The target was 4-oxalocrotonate tautomerase, a bacterial enzyme. Its site combined short stretches of helix with exposed loops, one of them strongly acidic, and the binder was an 84-residue helical minibinder. All structures and binding changes described here were computed predictions, not observations.

Target sequence: MPMIQVWMRSGKDKAYRAAVSESIHQAMMSVMNLPEDDYFQVTHELEKEENYIFDPNYFGMPRSPDFLMIRLSFNARPAAVKQRLFETIADNLVKSPGLRREDLGMSIIETNFENWWAHGRRVDKETGTDARMSGGD

Starting binder: VPPASDEDLSPPEVAERYERLAENTLSNDRKRPEDYGPPGQERLRRAYVEAAREYARLHRAGAGASEIRRALARFRRRYFRYDG

## Leucine at 83

With leucine in place of the binder's Asp83, predicted binding went up. Aspartate had formed a salt bridge with target Arg77 and a hydrogen bond to the target's Met1 backbone. Leucine surrendered both, kept the main-chain bond to Arg77 and settled against target Phe113, suggesting that nonpolar contact outweighed the charge pair. The mutation was carried forward.

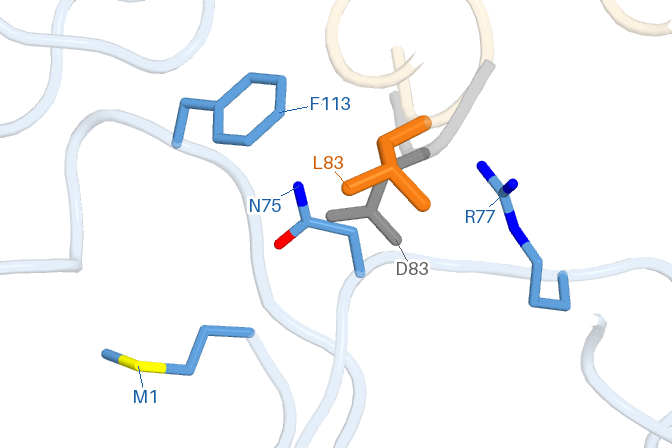
Leucine (orange) in place of Asp83 (gray), with target Met1, Arg77 and Phe113 (blue). The close-ups each come from a single predicted structure, whose polar contacts are dashed; the discussion ignores those that don't recur across predictions.

## Histidine at 21, glutamate at 80

With histidine in place of Leu21 and glutamate in place of Phe80, predicted engagement waned sharply. Leucine had rested against target Asn33 and Pro35, phenylalanine against target Phe113 and Thr127 to Thr129. The mutant could not be placed reliably, perhaps because these surfaces suited nonpolar partners.

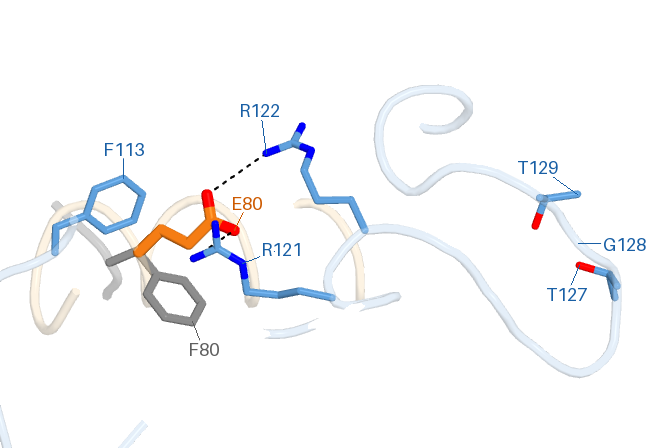
Glutamate in place of Phe80, with target Phe113 and Thr127 to Thr129.

## Tryptophan at 36, methionine at 79

This mutant carried tryptophan in place of Tyr36 and methionine in place of Tyr79. Computed affinity worsened greatly. Tyr36 had hydrogen-bonded to the target's Val31 backbone and Arg84, whereas tryptophan only grazed target Pro78. Methionine stayed against target Pro35 but lost the bond to the target's Asn33 backbone, and the binder shifted.

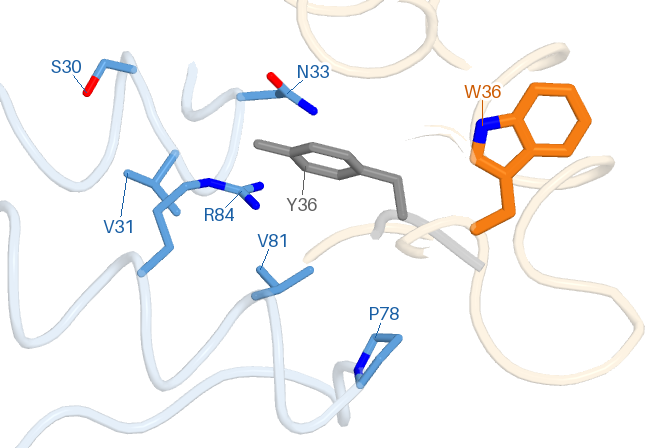
Tryptophan in place of Tyr36, with target Val31, Pro78 and Arg84.

## Phenylalanine at 24, valine at 76

The effect of phenylalanine in place of Asn24 and valine in place of Arg76 was to reduce predicted binding severely. No dependable complex emerged. Arg76 had scarcely reached the target, but Asn24 had hydrogen-bonded to target Asn33 and the Met29 and Ser30 backbone. A phenyl ring cannot make those bonds, so it was the likelier cause.

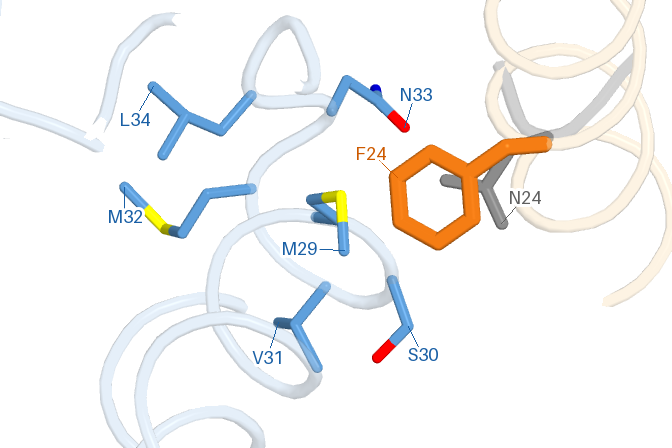
Phenylalanine in place of Asn24, overlaid on the earlier design's pose, with target Met29, Ser30 and Asn33.

## Lysine at 17, tryptophan at 36

With lysine in place of Arg17 and tryptophan in place of Tyr36, modelled binding fell steeply. Lysine traded a salt bridge with target Glu36 for one with neighbouring Asp37. Tryptophan touched target Val81 but again lacked tyrosine's hydrogen bonds. The hydroxyl therefore seemed important, although this mutation was never tested alone.

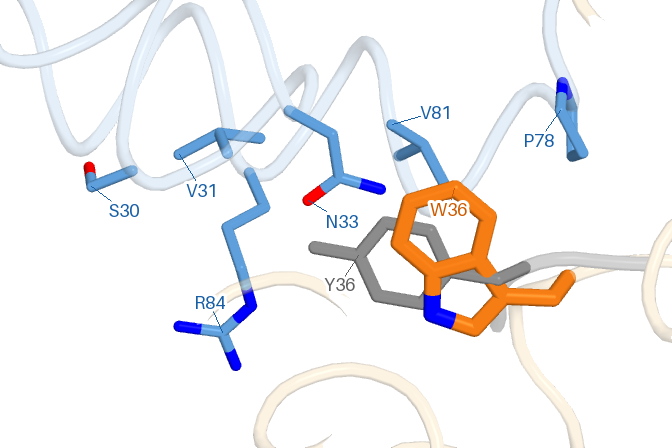
Tryptophan in place of Tyr36, with target Val31, Val81 and Arg84.

## Aspartate at 32

Predicted engagement by the mutant with aspartate in place of Arg32 weakened greatly. Arginine had lain against target Arg84 despite their like charges, and aspartate turned that encounter into a salt bridge. The contacts did not explain the loss.

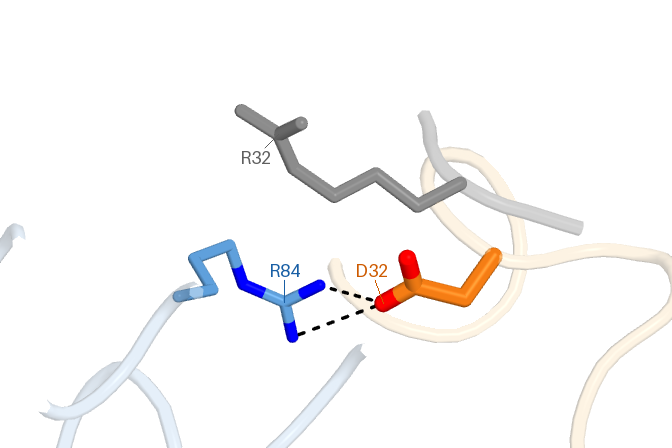
Aspartate in place of Arg32, with target Arg84.

## Serine at 69, valine at 80

Next came serine in place of Arg69 and valine in place of Phe80. Computed affinity was roughly maintained. Serine lost only a glancing contact with target Gly135, while valine kept target Phe113 and released Thr127 to Thr129. Nonpolar contact with Phe113 may thus have been what mattered. Neither mutation was retained.

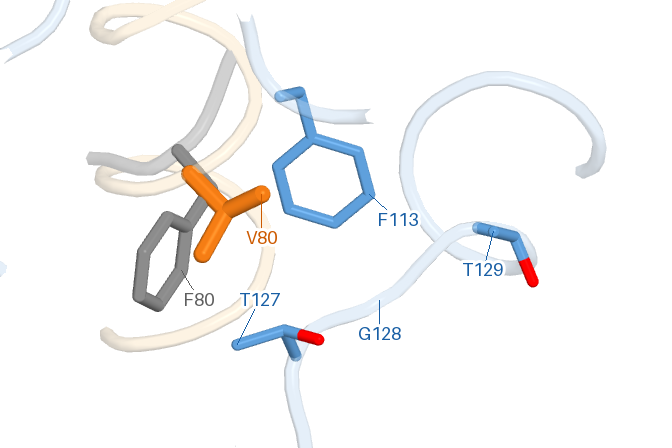
Valine in place of Phe80, with target Phe113 and Thr127 to Thr129.

## Leucine at 32

What leucine in place of Arg32 did was cut predicted binding sharply. It removed the like-charge pairing but hardly reached target Arg84, and binder Tyr36 lost its bond to the target's Val31 backbone. Arginine's close contact may have been worth more than its repulsion cost.

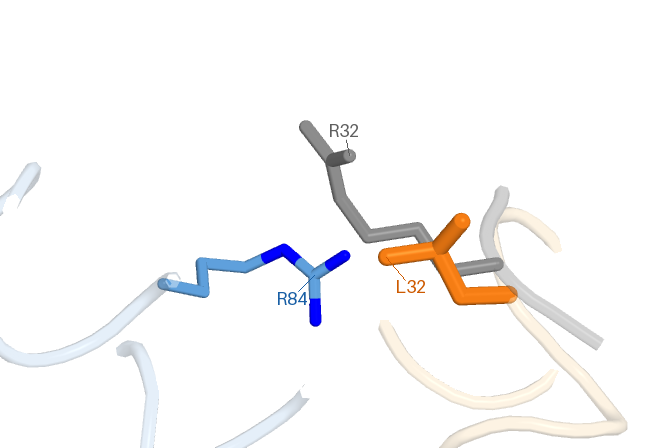
Leucine in place of Arg32, with target Arg84.

## Glutamates at 6 and 20

With glutamate in place of both Asp6 and Arg20, predicted binding dropped steeply. Asp6 had already sat near the target's acidic Asp37, and Arg20 had formed a salt bridge with target Glu36. The mutant's position was left uncertain, plausibly because the charge reversal turned attraction to the acidic loop into repulsion.

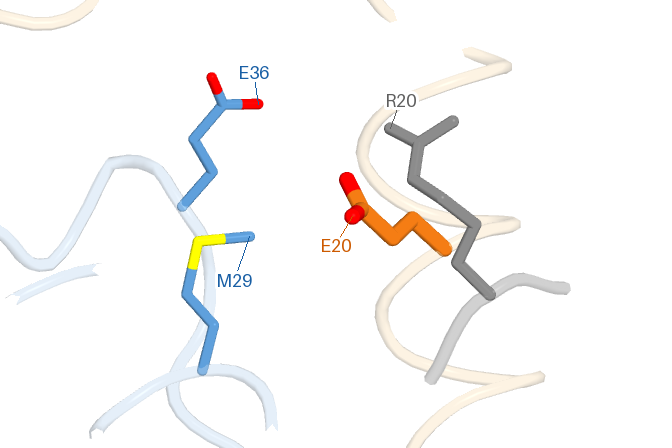
Glutamate in place of Arg20, with target Met29 and Glu36.

## Histidine at 32, lysine at 79

With histidine in place of Arg32 and lysine in place of Tyr79, predicted engagement intensified. Histidine, usually neutral, stayed against target Arg84 and hydrogen-bonded to it. Lysine gave up the bond to the target's Asn33 backbone, but kept contact with Pro35 and formed a salt bridge with Asp38 in the acidic loop. The binder shifted, and its Leu83 met target Leu34. Neither mutation could be credited alone, and both joined Leu83 in the best design so far.

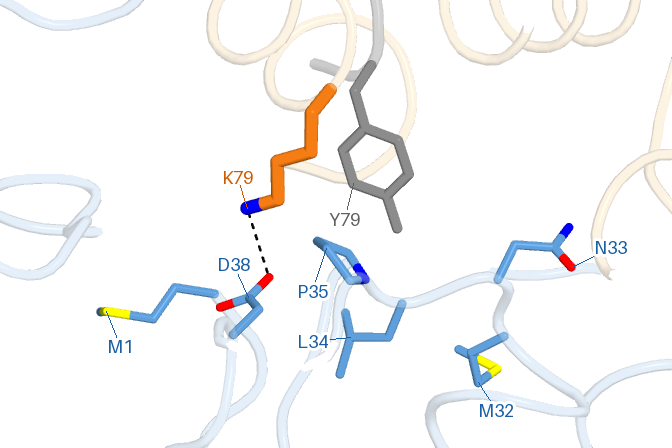
Lysine in place of Tyr79, with target Asn33, Pro35 and Asp38.

## Threonine at 84

This mutant ended with threonine in place of Gly84. Modelled affinity worsened. Glycine had bonded to target Met1, backbone to backbone. Threonine bonded to the target's backbone at Met1 and Asn75 and touched its Phe113 and Trp116. However, the salt bridge from binder Lys79 to target Asp38 disappeared, which may have outweighed those gains.

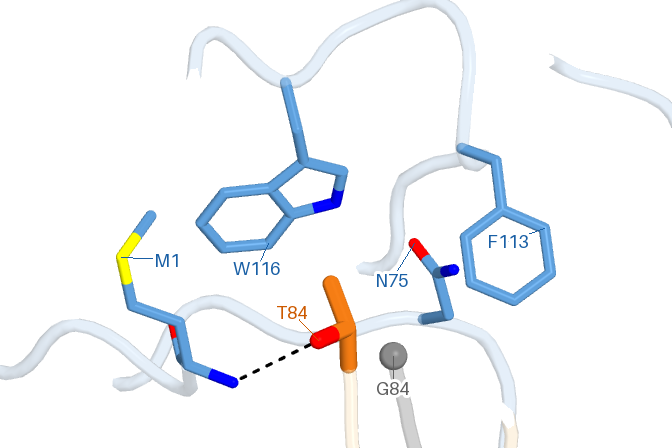
Threonine in place of Gly84, with target Met1, Asn75, Phe113 and Trp116.

## Glutamate at 32

The effect of glutamate in place of His32 was to reduce predicted binding greatly. A salt bridge replaced the hydrogen bond to target Arg84, but the binder moved, and its Asp35 lost its own bridge to that arginine. As with aspartate, an acid here paired with Arg84 yet fared poorly, possibly because it unsettled the binder's loop.

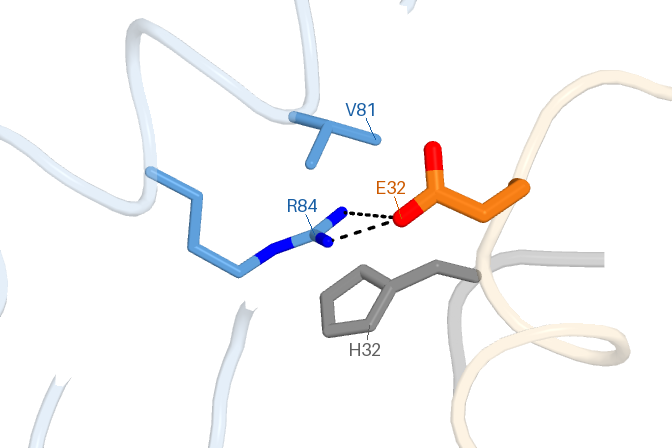
Glutamate in place of His32, with target Val81 and Arg84.

## Valine at 25

With valine in place of Thr25, predicted binding rose. Both side chains leaned on target Asn33, so the contacts offered no explanation. Valine has threonine's shape with a methyl for the hydroxyl, and may have been easier to bury. It was carried forward.

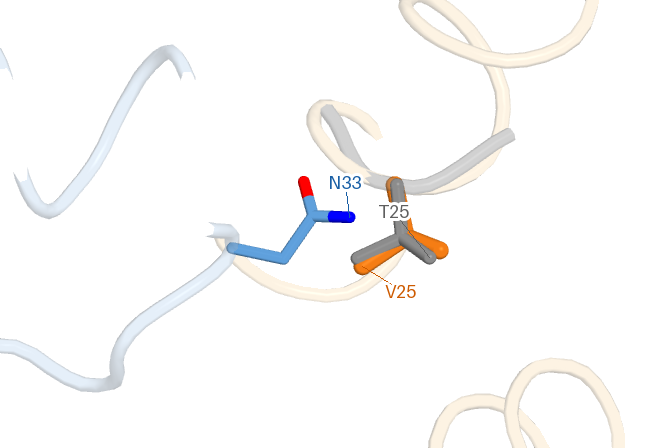
Valine in place of Thr25, with target Asn33.

## Proline at 17, lysine at 77

With proline in place of Arg17 and lysine in place of the binder's Arg77, computed engagement waned. Lysine turned a faint contact with target Asp137 into a salt bridge, while proline still touched target Glu36 but lost the bridge to it. That loss, or proline's tendency to disturb helices, may have dominated.

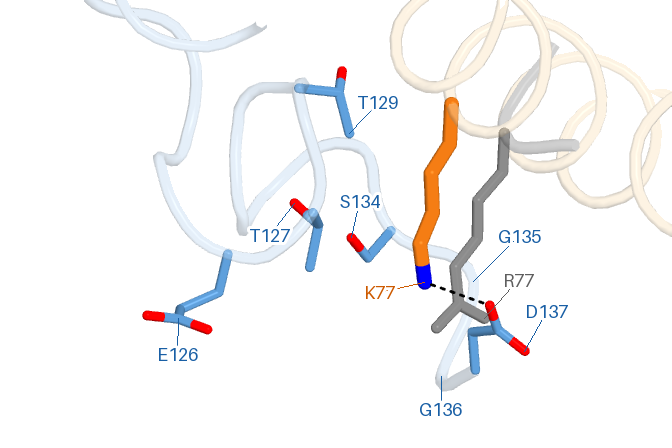
Lysine in place of binder Arg77, with target Ser134 to Asp137.

## Glutamate at 35

Next came glutamate in place of Asp35. Predicted affinity was about the same. The longer acid preserved the contact with target Ala80 and the salt bridge with target Arg84, suggesting some tolerance for length. It was not retained.

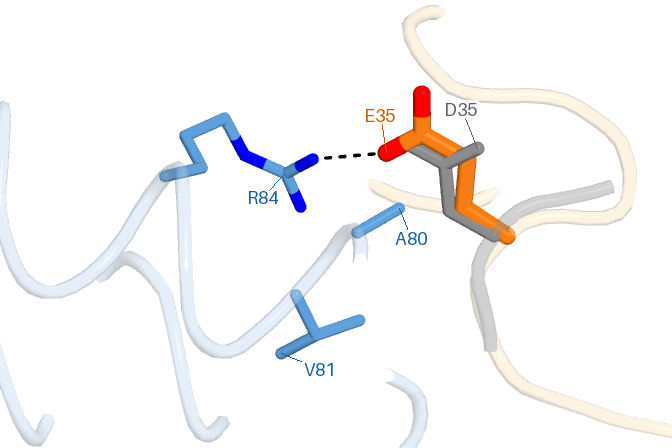
Glutamate in place of Asp35, with target Ala80, Val81 and Arg84.

## Tyrosine at 28

What tyrosine in place of Asn28 did was weaken modelled binding severely. Asparagine had hydrogen-bonded to the target's Ser30 backbone and Asn33. Tyrosine instead reached target Val31 and Arg84, and binder Asn24 lost its bonds to the target's backbone. The bulky ring probably disrupted a closely fitted polar network.

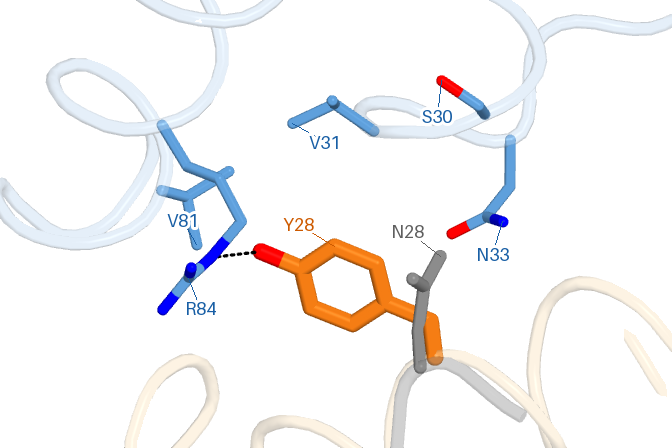
Tyrosine in place of Asn28, with target Ser30, Val31, Asn33 and Arg84.

## The design and its interface

The best design overall carried Val25, His32, Lys79 and Leu83, and was predicted to bind far better than the start, with a confidently modelled interface.

Final binder: VPPASDEDLSPPEVAERYERLAENVLSNDRKHPEDYGPPGQERLRRAYVEAAREYARLHRAGAGASEIRRALARFRRRKFRYLG

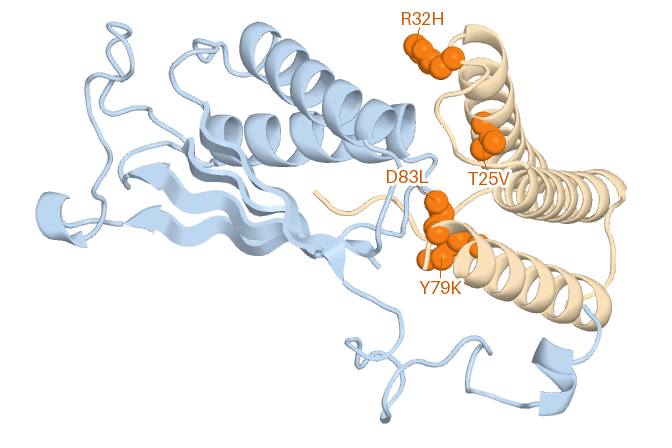
The final complex, with the target pale blue, the binder pale orange and the mutated side chains as orange spheres.

The predictions favored a binder with small amides at 24 and 28 and tyrosine at 36, all hydrogen-bonding to the target's backbone between Met29 and Val31. They favored positive side chains at 17, 20 and 79 facing target Glu36 and Asp38, and nonpolar ones at 21, 25, 80 and 83 against target Asn33 to Pro35 and Phe113. Beside target Arg84, they favored histidine at 32 and accepted either acid at 35. Several of these preferences rested on paired mutations. The changes to avoid were aromatic rings at 24 or 28, tryptophan at 36, acids or leucine at 32 and threonine at 84, and probably also proline at 17 and acids at 20 or 80.